Interviewer: A proline stands out in a loop of our target, UPF0235 protein NIS_1507 from Campylobacterota. The target's sequence is: MWYKIEDDQVHMFIKAQPNASKNKIAGILGDSLKIAIKAPAVEGAANKELVKFLSKTFKVAKSDIVFASGETSKRKHIVMPYNKKIDDFIKELTQ

The starting design, a 75-residue minibinder, is: GPPTVDELYARLNEIYDLIVEAEDAGDVELARRYRREDLRVYIRKQRAKAAEALANGEEPEPEEDYEAYYLYVNQ

In silico complex, binder last:
């Protein structure tokens, strides 16, 4: 499952695809949400751009977006506050 | 002739798959070599995009700090 909700937080499991021409949620790929990221395959640059994209997309402060694991891996475990925007996104993507 | 921006994007996607495959196999040295190649191709793609923008009378994207990127991939 690419997400779970616990204690008013959403856990997302994200495969970030670097070297994209623009930031875009590309859909569900197996057990992960695939996100195209406009950054080189340099982990600091890609992670920074991913956090910026998630903050803007889901209206969550960058400081509230936390890597639980996977800062250095292809499948990233991200935790952030659960909100209405995220709820609507999950419903649209899974229905 | 020199590769197009589209060909460079395709190459970048191919190299990223190779990075992932090497990491899954635990081949740290091979993965590091592919990350360096990925960065070289990325810079070539950025330069090709800048040349296209200038040829079209457009302002190219701001320069990135490639030195910082090189430090990262060489760790």
């Amino acid at each position: 499952m690419w997400y779970k909700i616990e204690d008013d937080q959403v856990h997302m499991f994200i495969k970030a695809q670097p070297n994209a021409s623009k930031n875009k949620i590309a859909g569900i790929l197996g057990d992960s949400l695939k996100i195209a990221i406009k950054a080189p395959a340099v982990e600091g640059a890609a992670n920074k751009e991913l956090v910026k994209f998630l903050s803007k997309t889901f209206k969550v402060a960058k400081s509230d977006i936390v890597f639980a694991s996977g800062e250095t891996s292809k499948r990233k475990h991200i935790v952030m506050p659960y909100n209405k925007k995220i709820d609507d996104f999950i419903k649209e993507l899974t229905q | 002739g020199p590769p197009t921006v589209d060909e460079l994007y395709a190459r970048l996607n191919e190299i990223y798959d190779l990075i992932v495959e090497a990491e899954d196999a635990g081949d740290v040295e091979l993965a590091r070599r592919y990350r360096r190649e990925d960065l070289r191709v990325y810079i070539r793609k950025q330069r090709a995009k800048a040349a296209e923008a200038l040829a079209n009378g457009e302002e190219p994207e701001p320069e990135e700090d490639y030195e910082a990127y090189y430090l990262y991939v060489n760790q």

How does it meet that proline?

Designer: Binder Tyr42 and Tyr69, on helices 2 and 3, both rest against it, at target Pro40. All structures and outcomes here come from computation, not from experiment. Each round makes substitutions in the best binder so far, the working design.

Interviewer: Is binding preserved with Y16T and Y69W together?

Designer: No, it's predicted to fall. On helix 1, Tyr16 hydrogen-bonds to the target's Ala16 backbone and touches its Gln17, Pro18 and Ala41, while Tyr69 covers target Pro40, Val42 and Ala45. The variant has no reliable placement, and either substitution could be responsible.

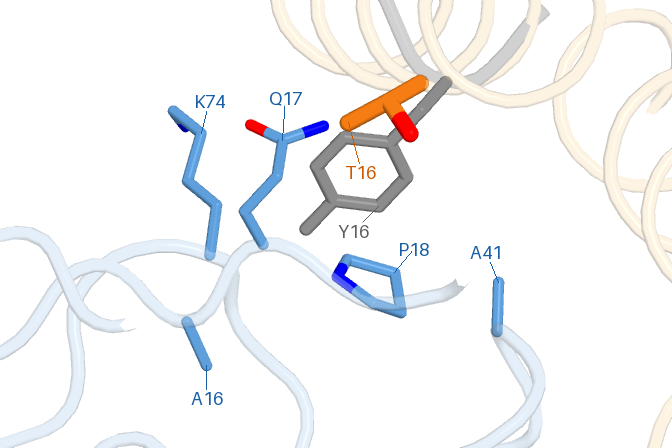
Y16T overlaid on the earlier pose near target Ala16, Gln17, Pro18 and Ala41, with the old side chain gray, the new orange and target residues blue. Here and below, any dashes link polar atoms that lie close in one sampled model; the description keeps to bonds found in a majority of the models.

Interviewer: Is D24L a favourable change?

Designer: No, it's modelled as unfavourable. Asp24 on helix 1 forms a salt bridge with target Lys74. Leucine cannot pair with that charge, which may be why no convincing complex emerges.

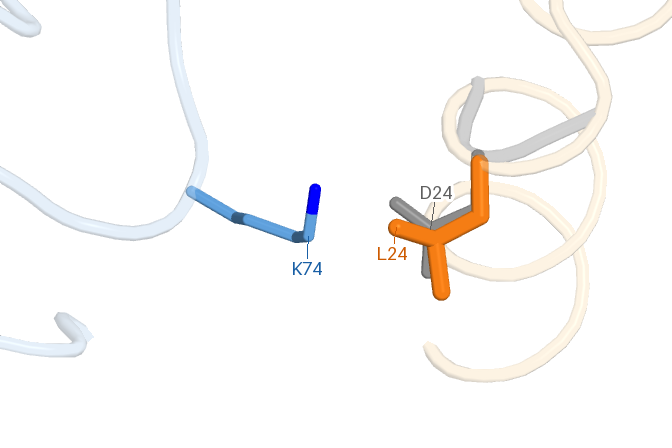
D24L overlaid on the earlier pose beside target Lys74.

Interviewer: Which binds more tightly, D38W or the working design?

Designer: The working design is expected to. Asp38 on helix 2 hydrogen-bonds to target Asn19. Tryptophan is probably too bulky for that polar spot, though its position is uncertain.

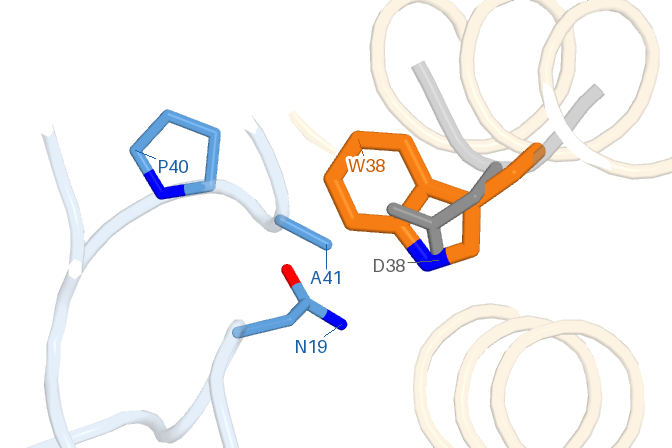
D38W with target Asn19, Pro40 and Ala41.

Interviewer: Does V20L hurt binding?

Designer: No, it's predicted to help, and it enters the working design. Both valine and leucine on helix 1 lie against target Lys74. Leucine's extra reach may fit the lysine's hydrocarbon stem better.

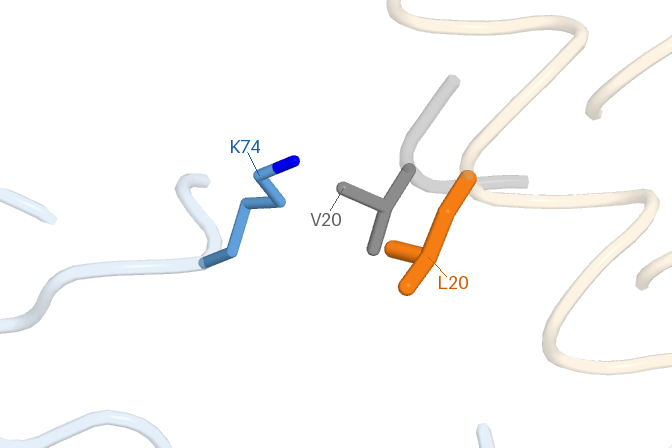
V20L with target Lys74.

Interviewer: Would N13D with L20F raise or lower binding?

Designer: Lower it sharply, the prediction says. Asn13 on helix 1 has no consistent target partner, while Leu20 meets target Lys74. The variant finds no dependable pose, so I can't separate the two effects.

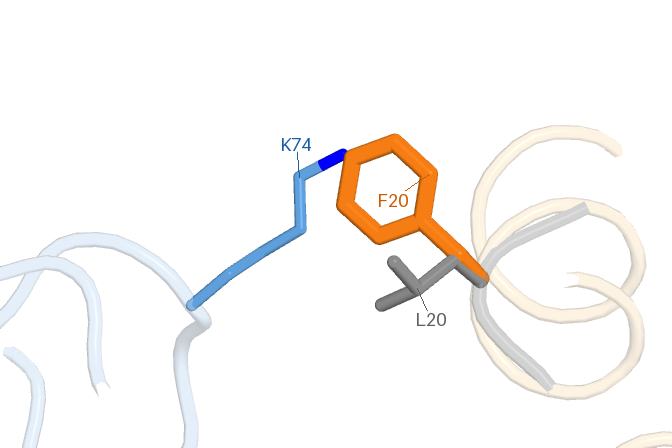
L20F overlaid on the earlier pose beside target Lys74.

Interviewer: Does binding hold up with Y42M?

Designer: No, predicted binding drops greatly, and the docking becomes uncertain. Tyr42 sits against target Pro40. Aromatic faces pair well with proline rings, and flexible methionine probably can't supply that flat surface.

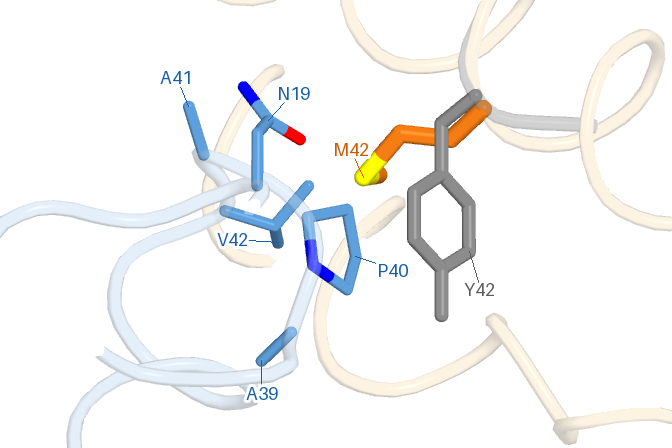
Y42M overlaid on the earlier pose near target Asn19, Ala39 and Pro40.

Interviewer: Does L12T count as favourable?

Designer: No, it's computed to be unfavourable. On helix 1, threonine touches target Asn19 as leucine does, perhaps less snugly. Elsewhere, binder Leu39 meets target Pro40 and binder Arg35 gains a salt bridge to target Glu43, but that glutamate also comes near the like charge of binder Glu23.

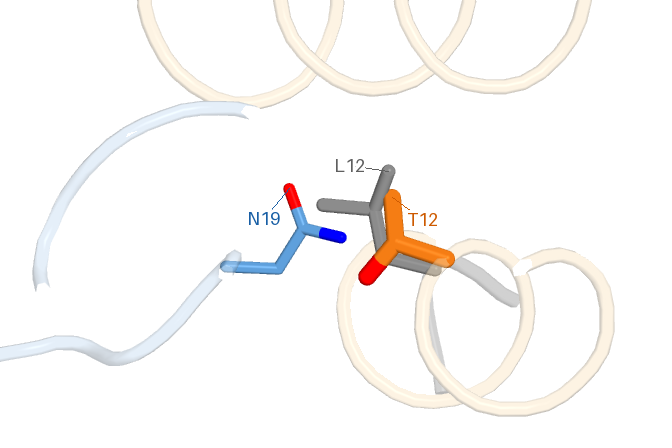
L12T with target Asn19.

Interviewer: Compare D38Y plus Q46R with the working design. Which holds tighter?

Designer: The working design, by prediction. Tyr38 hydrogen-bonds to the target's Asn19 and Ala41 backbone, and binder Asn13 also bonds to that asparagine. Position 46 on helix 2 has no steady partner either way. However, the binder loses Asp24's salt bridge, Arg35's bond to the target backbone and Tyr69's contact with target Ala45, which may outweigh the gains.

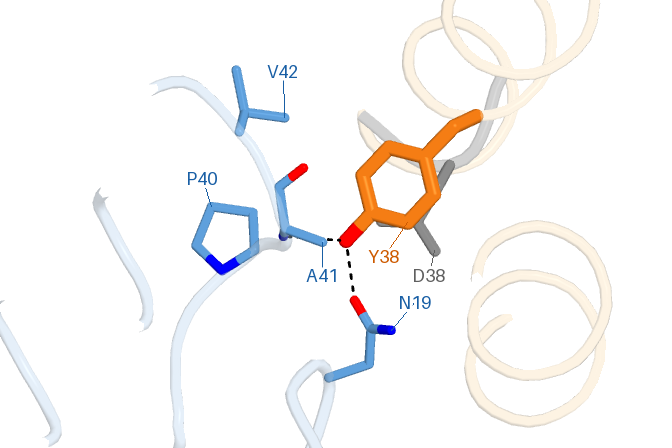
D38Y with target Asn19, Pro40, Ala41 and Val42.

Interviewer: Does L12Y harm binding?

Designer: Yes, the predicted harm is large. Leu12 fits against target Asn19, whereas the tyrosine variant can't be placed reliably. The ring may crowd that target loop.

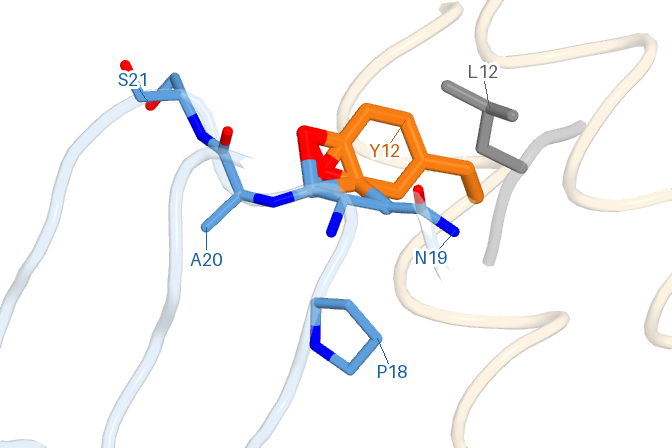
L12Y with target Pro18, Asn19, Ala20 and Ser21.

Interviewer: Would E61R move binding up or down?

Designer: Far down, as modelled. Glu61, in a binder loop, forms a salt bridge with target Lys38. Arginine presumably turns attraction into repulsion, and no trustworthy pose remains.

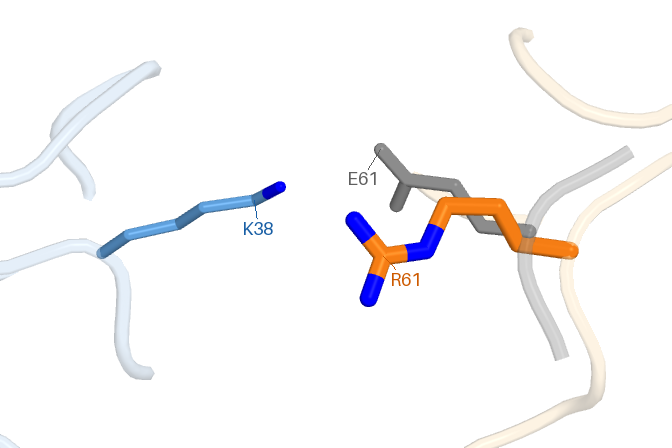
E61R overlaid on the earlier pose beside target Lys38.

Interviewer: Is binding preserved with L39A?

Designer: Preserved and improved in the prediction, so it's carried forward. Either residue on helix 2 only grazes target Pro40 and Val42. With alanine, though, binder Asp38 settles against target Ala41 and binder Tyr42 against target Ala39. Trimming a side chain may let its neighbours seat better.

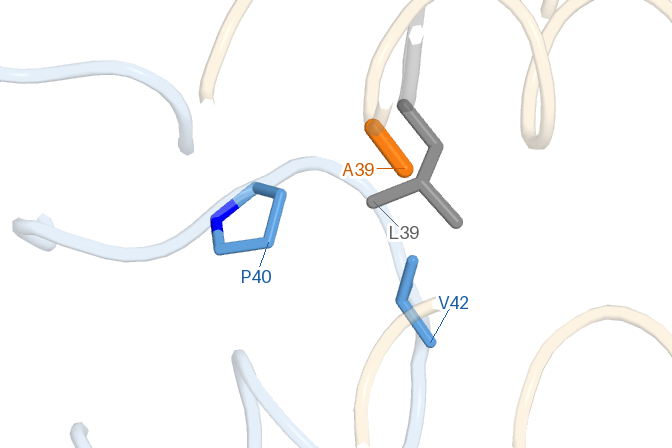
L39A with target Pro40 and Val42.

Interviewer: Is Y42F favourable for binding?

Designer: No, it's predicted to be strongly unfavourable. Phenylalanine keeps tyrosine's contacts with target Ala39 and Pro40 and adds Asn19, so the contacts don't explain it. The missing hydroxyl suggests that a polar group on the ring matters.

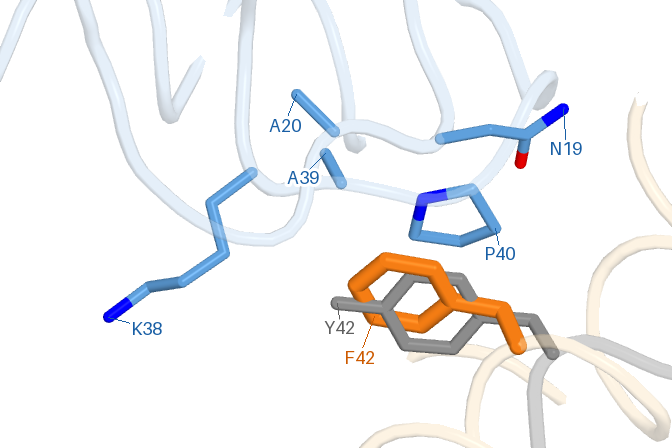
Y42F with target Asn19, Ala39 and Pro40.

Interviewer: Which is tighter, L12S with D24E or the working design?

Designer: The working design, by a wide computed margin. Ser12 still touches target Asn19 but lacks the backbone hydrogen bond Leu12 now makes to it. Glu24 loses the salt bridge to target Lys74 despite keeping the charge. A new bond from binder Lys45 to the target's Asn19 backbone apparently can't compensate.

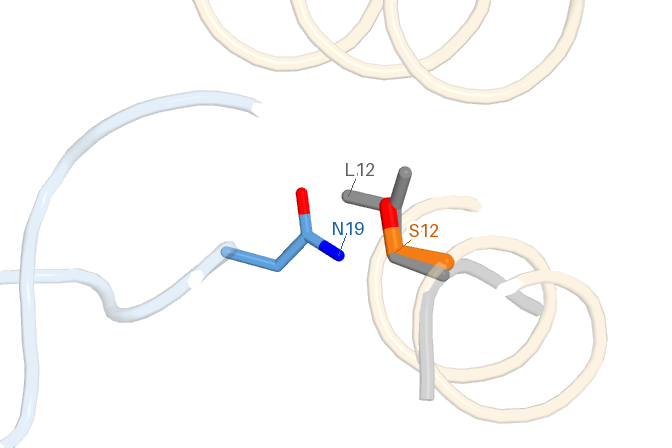
L12S with target Asn19.

Interviewer: Do E14R and Y42W together hurt binding?

Designer: No, they're predicted to help, and both join the working design. Trp42 spans target Asn19 and Lys38 as well as the Ala39 and Pro40 that tyrosine covers. Position 14 on helix 1 has no lasting target contact before or after. The broader ring, with its polar NH, is a plausible cause, but neither substitution is tested alone.

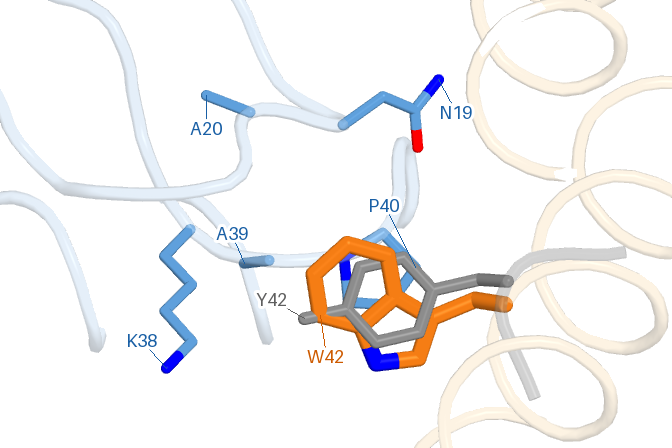
Y42W with target Asn19, Lys38, Ala39 and Pro40.

Interviewer: Would N13D alone raise or lower binding?

Designer: It's expected to lower it greatly. Asn13 just brushes target Asn19, and aspartate makes no stable contact. So small a contact change hardly explains the drop, though the added negative charge may be unwelcome.

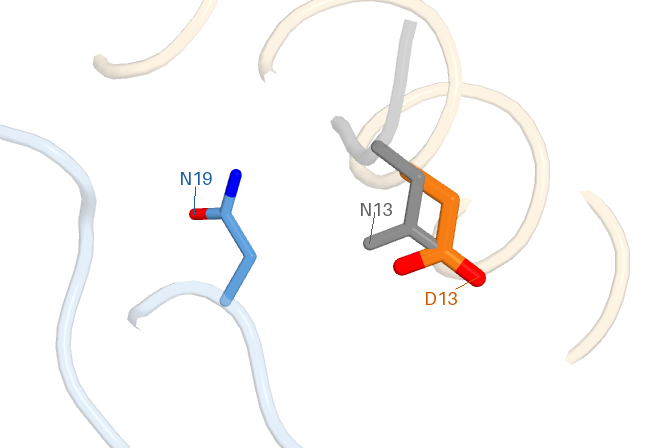
N13D with target Asn19.

Interviewer: Is binding preserved when this working design takes N13D and L20F?

Designer: No, modelled binding is much reduced. The binder adopts a different pose, with Asp13 hydrogen-bonding to target Gln17. Where Leu20 meets only target Lys74, Phe20 also reaches target Lys15, Leu29 and Arg75. More contacts at one position needn't make a better interface, and N13D alone could account for the loss.

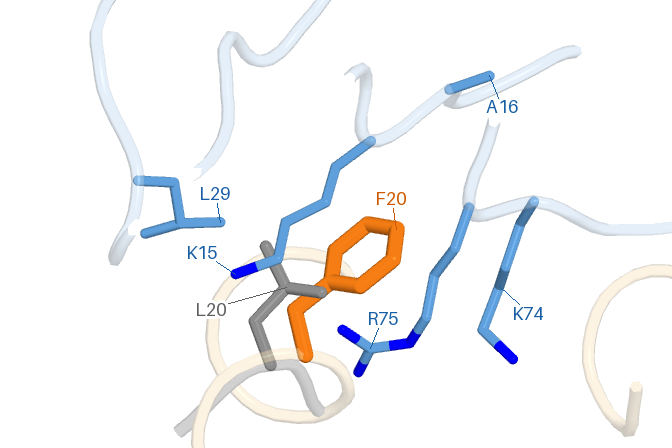
L20F, with the old binder overlaid on the new pose, near target Lys15, Leu29, Lys74 and Arg75.

Interviewer: Is L20F with V73L a favourable pairing?

Designer: No, it's computed to be highly unfavourable, with no clear docking. Leu20 leans on target Lys74, and Val73 on helix 3 against target Val42. Enlarging either could spoil the fit.

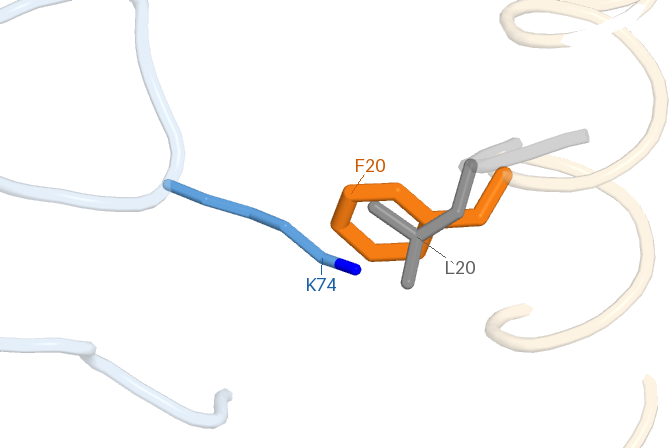
L20F with target Lys74.

Interviewer: Which binds more tightly, D38Y alone or the working design?

Designer: The prediction strongly prefers the working design. Asp38 now hydrogen-bonds to both target Asn19 and the target's Ala41 backbone, while the variant has no settled pose. As with tryptophan, a large ring probably disrupts this compact polar junction.

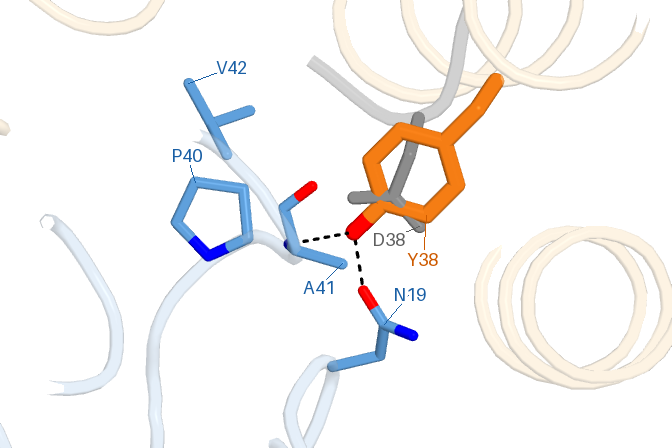
D38Y with target Asn19, Pro40, Ala41 and Val42.

Interviewer: Which design comes out best overall?

Designer: The one carrying E14R, V20L, L39A and Y42W, predicted to bind far better than the start. Its sequence is: GPPTVDELYARLNRIYDLILEAEDAGDVELARRYRREDARVWIRKQRAKAAEALANGEEPEPEEDYEAYYLYVNQ

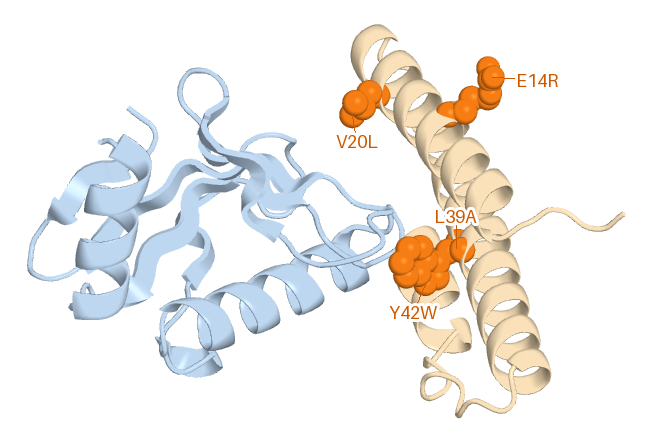
The final complex, with the target pale blue, the binder pale orange and side chains that differ from the start as orange spheres.

Interviewer: What does this target want from a binder?

Designer: The predictions favour aromatic cover for the target's Pro40 loop and the helix after it, supplied by binder Trp42, Tyr69 and Tyr72. Position 42 seems to need a ring bearing a polar group. Nearby, they favour compact, hydrogen-bonding Asp38 and a small alanine at binder position 39.

On helix 1, they favour leucines at 12 and 20 against target Asn19 and Lys74, with Asn13 and Tyr16 retained. Two binder acids, Asp24 and Glu61, pair with target Lys74 and Lys38.

They argue against losing those salt bridges, and against aspartate at binder position 13, bulky rings at 38, methionine or phenylalanine at 42, and threonine or tyrosine at 12. Phenylalanine at 20 is suspect too, though it only appears alongside other substitutions.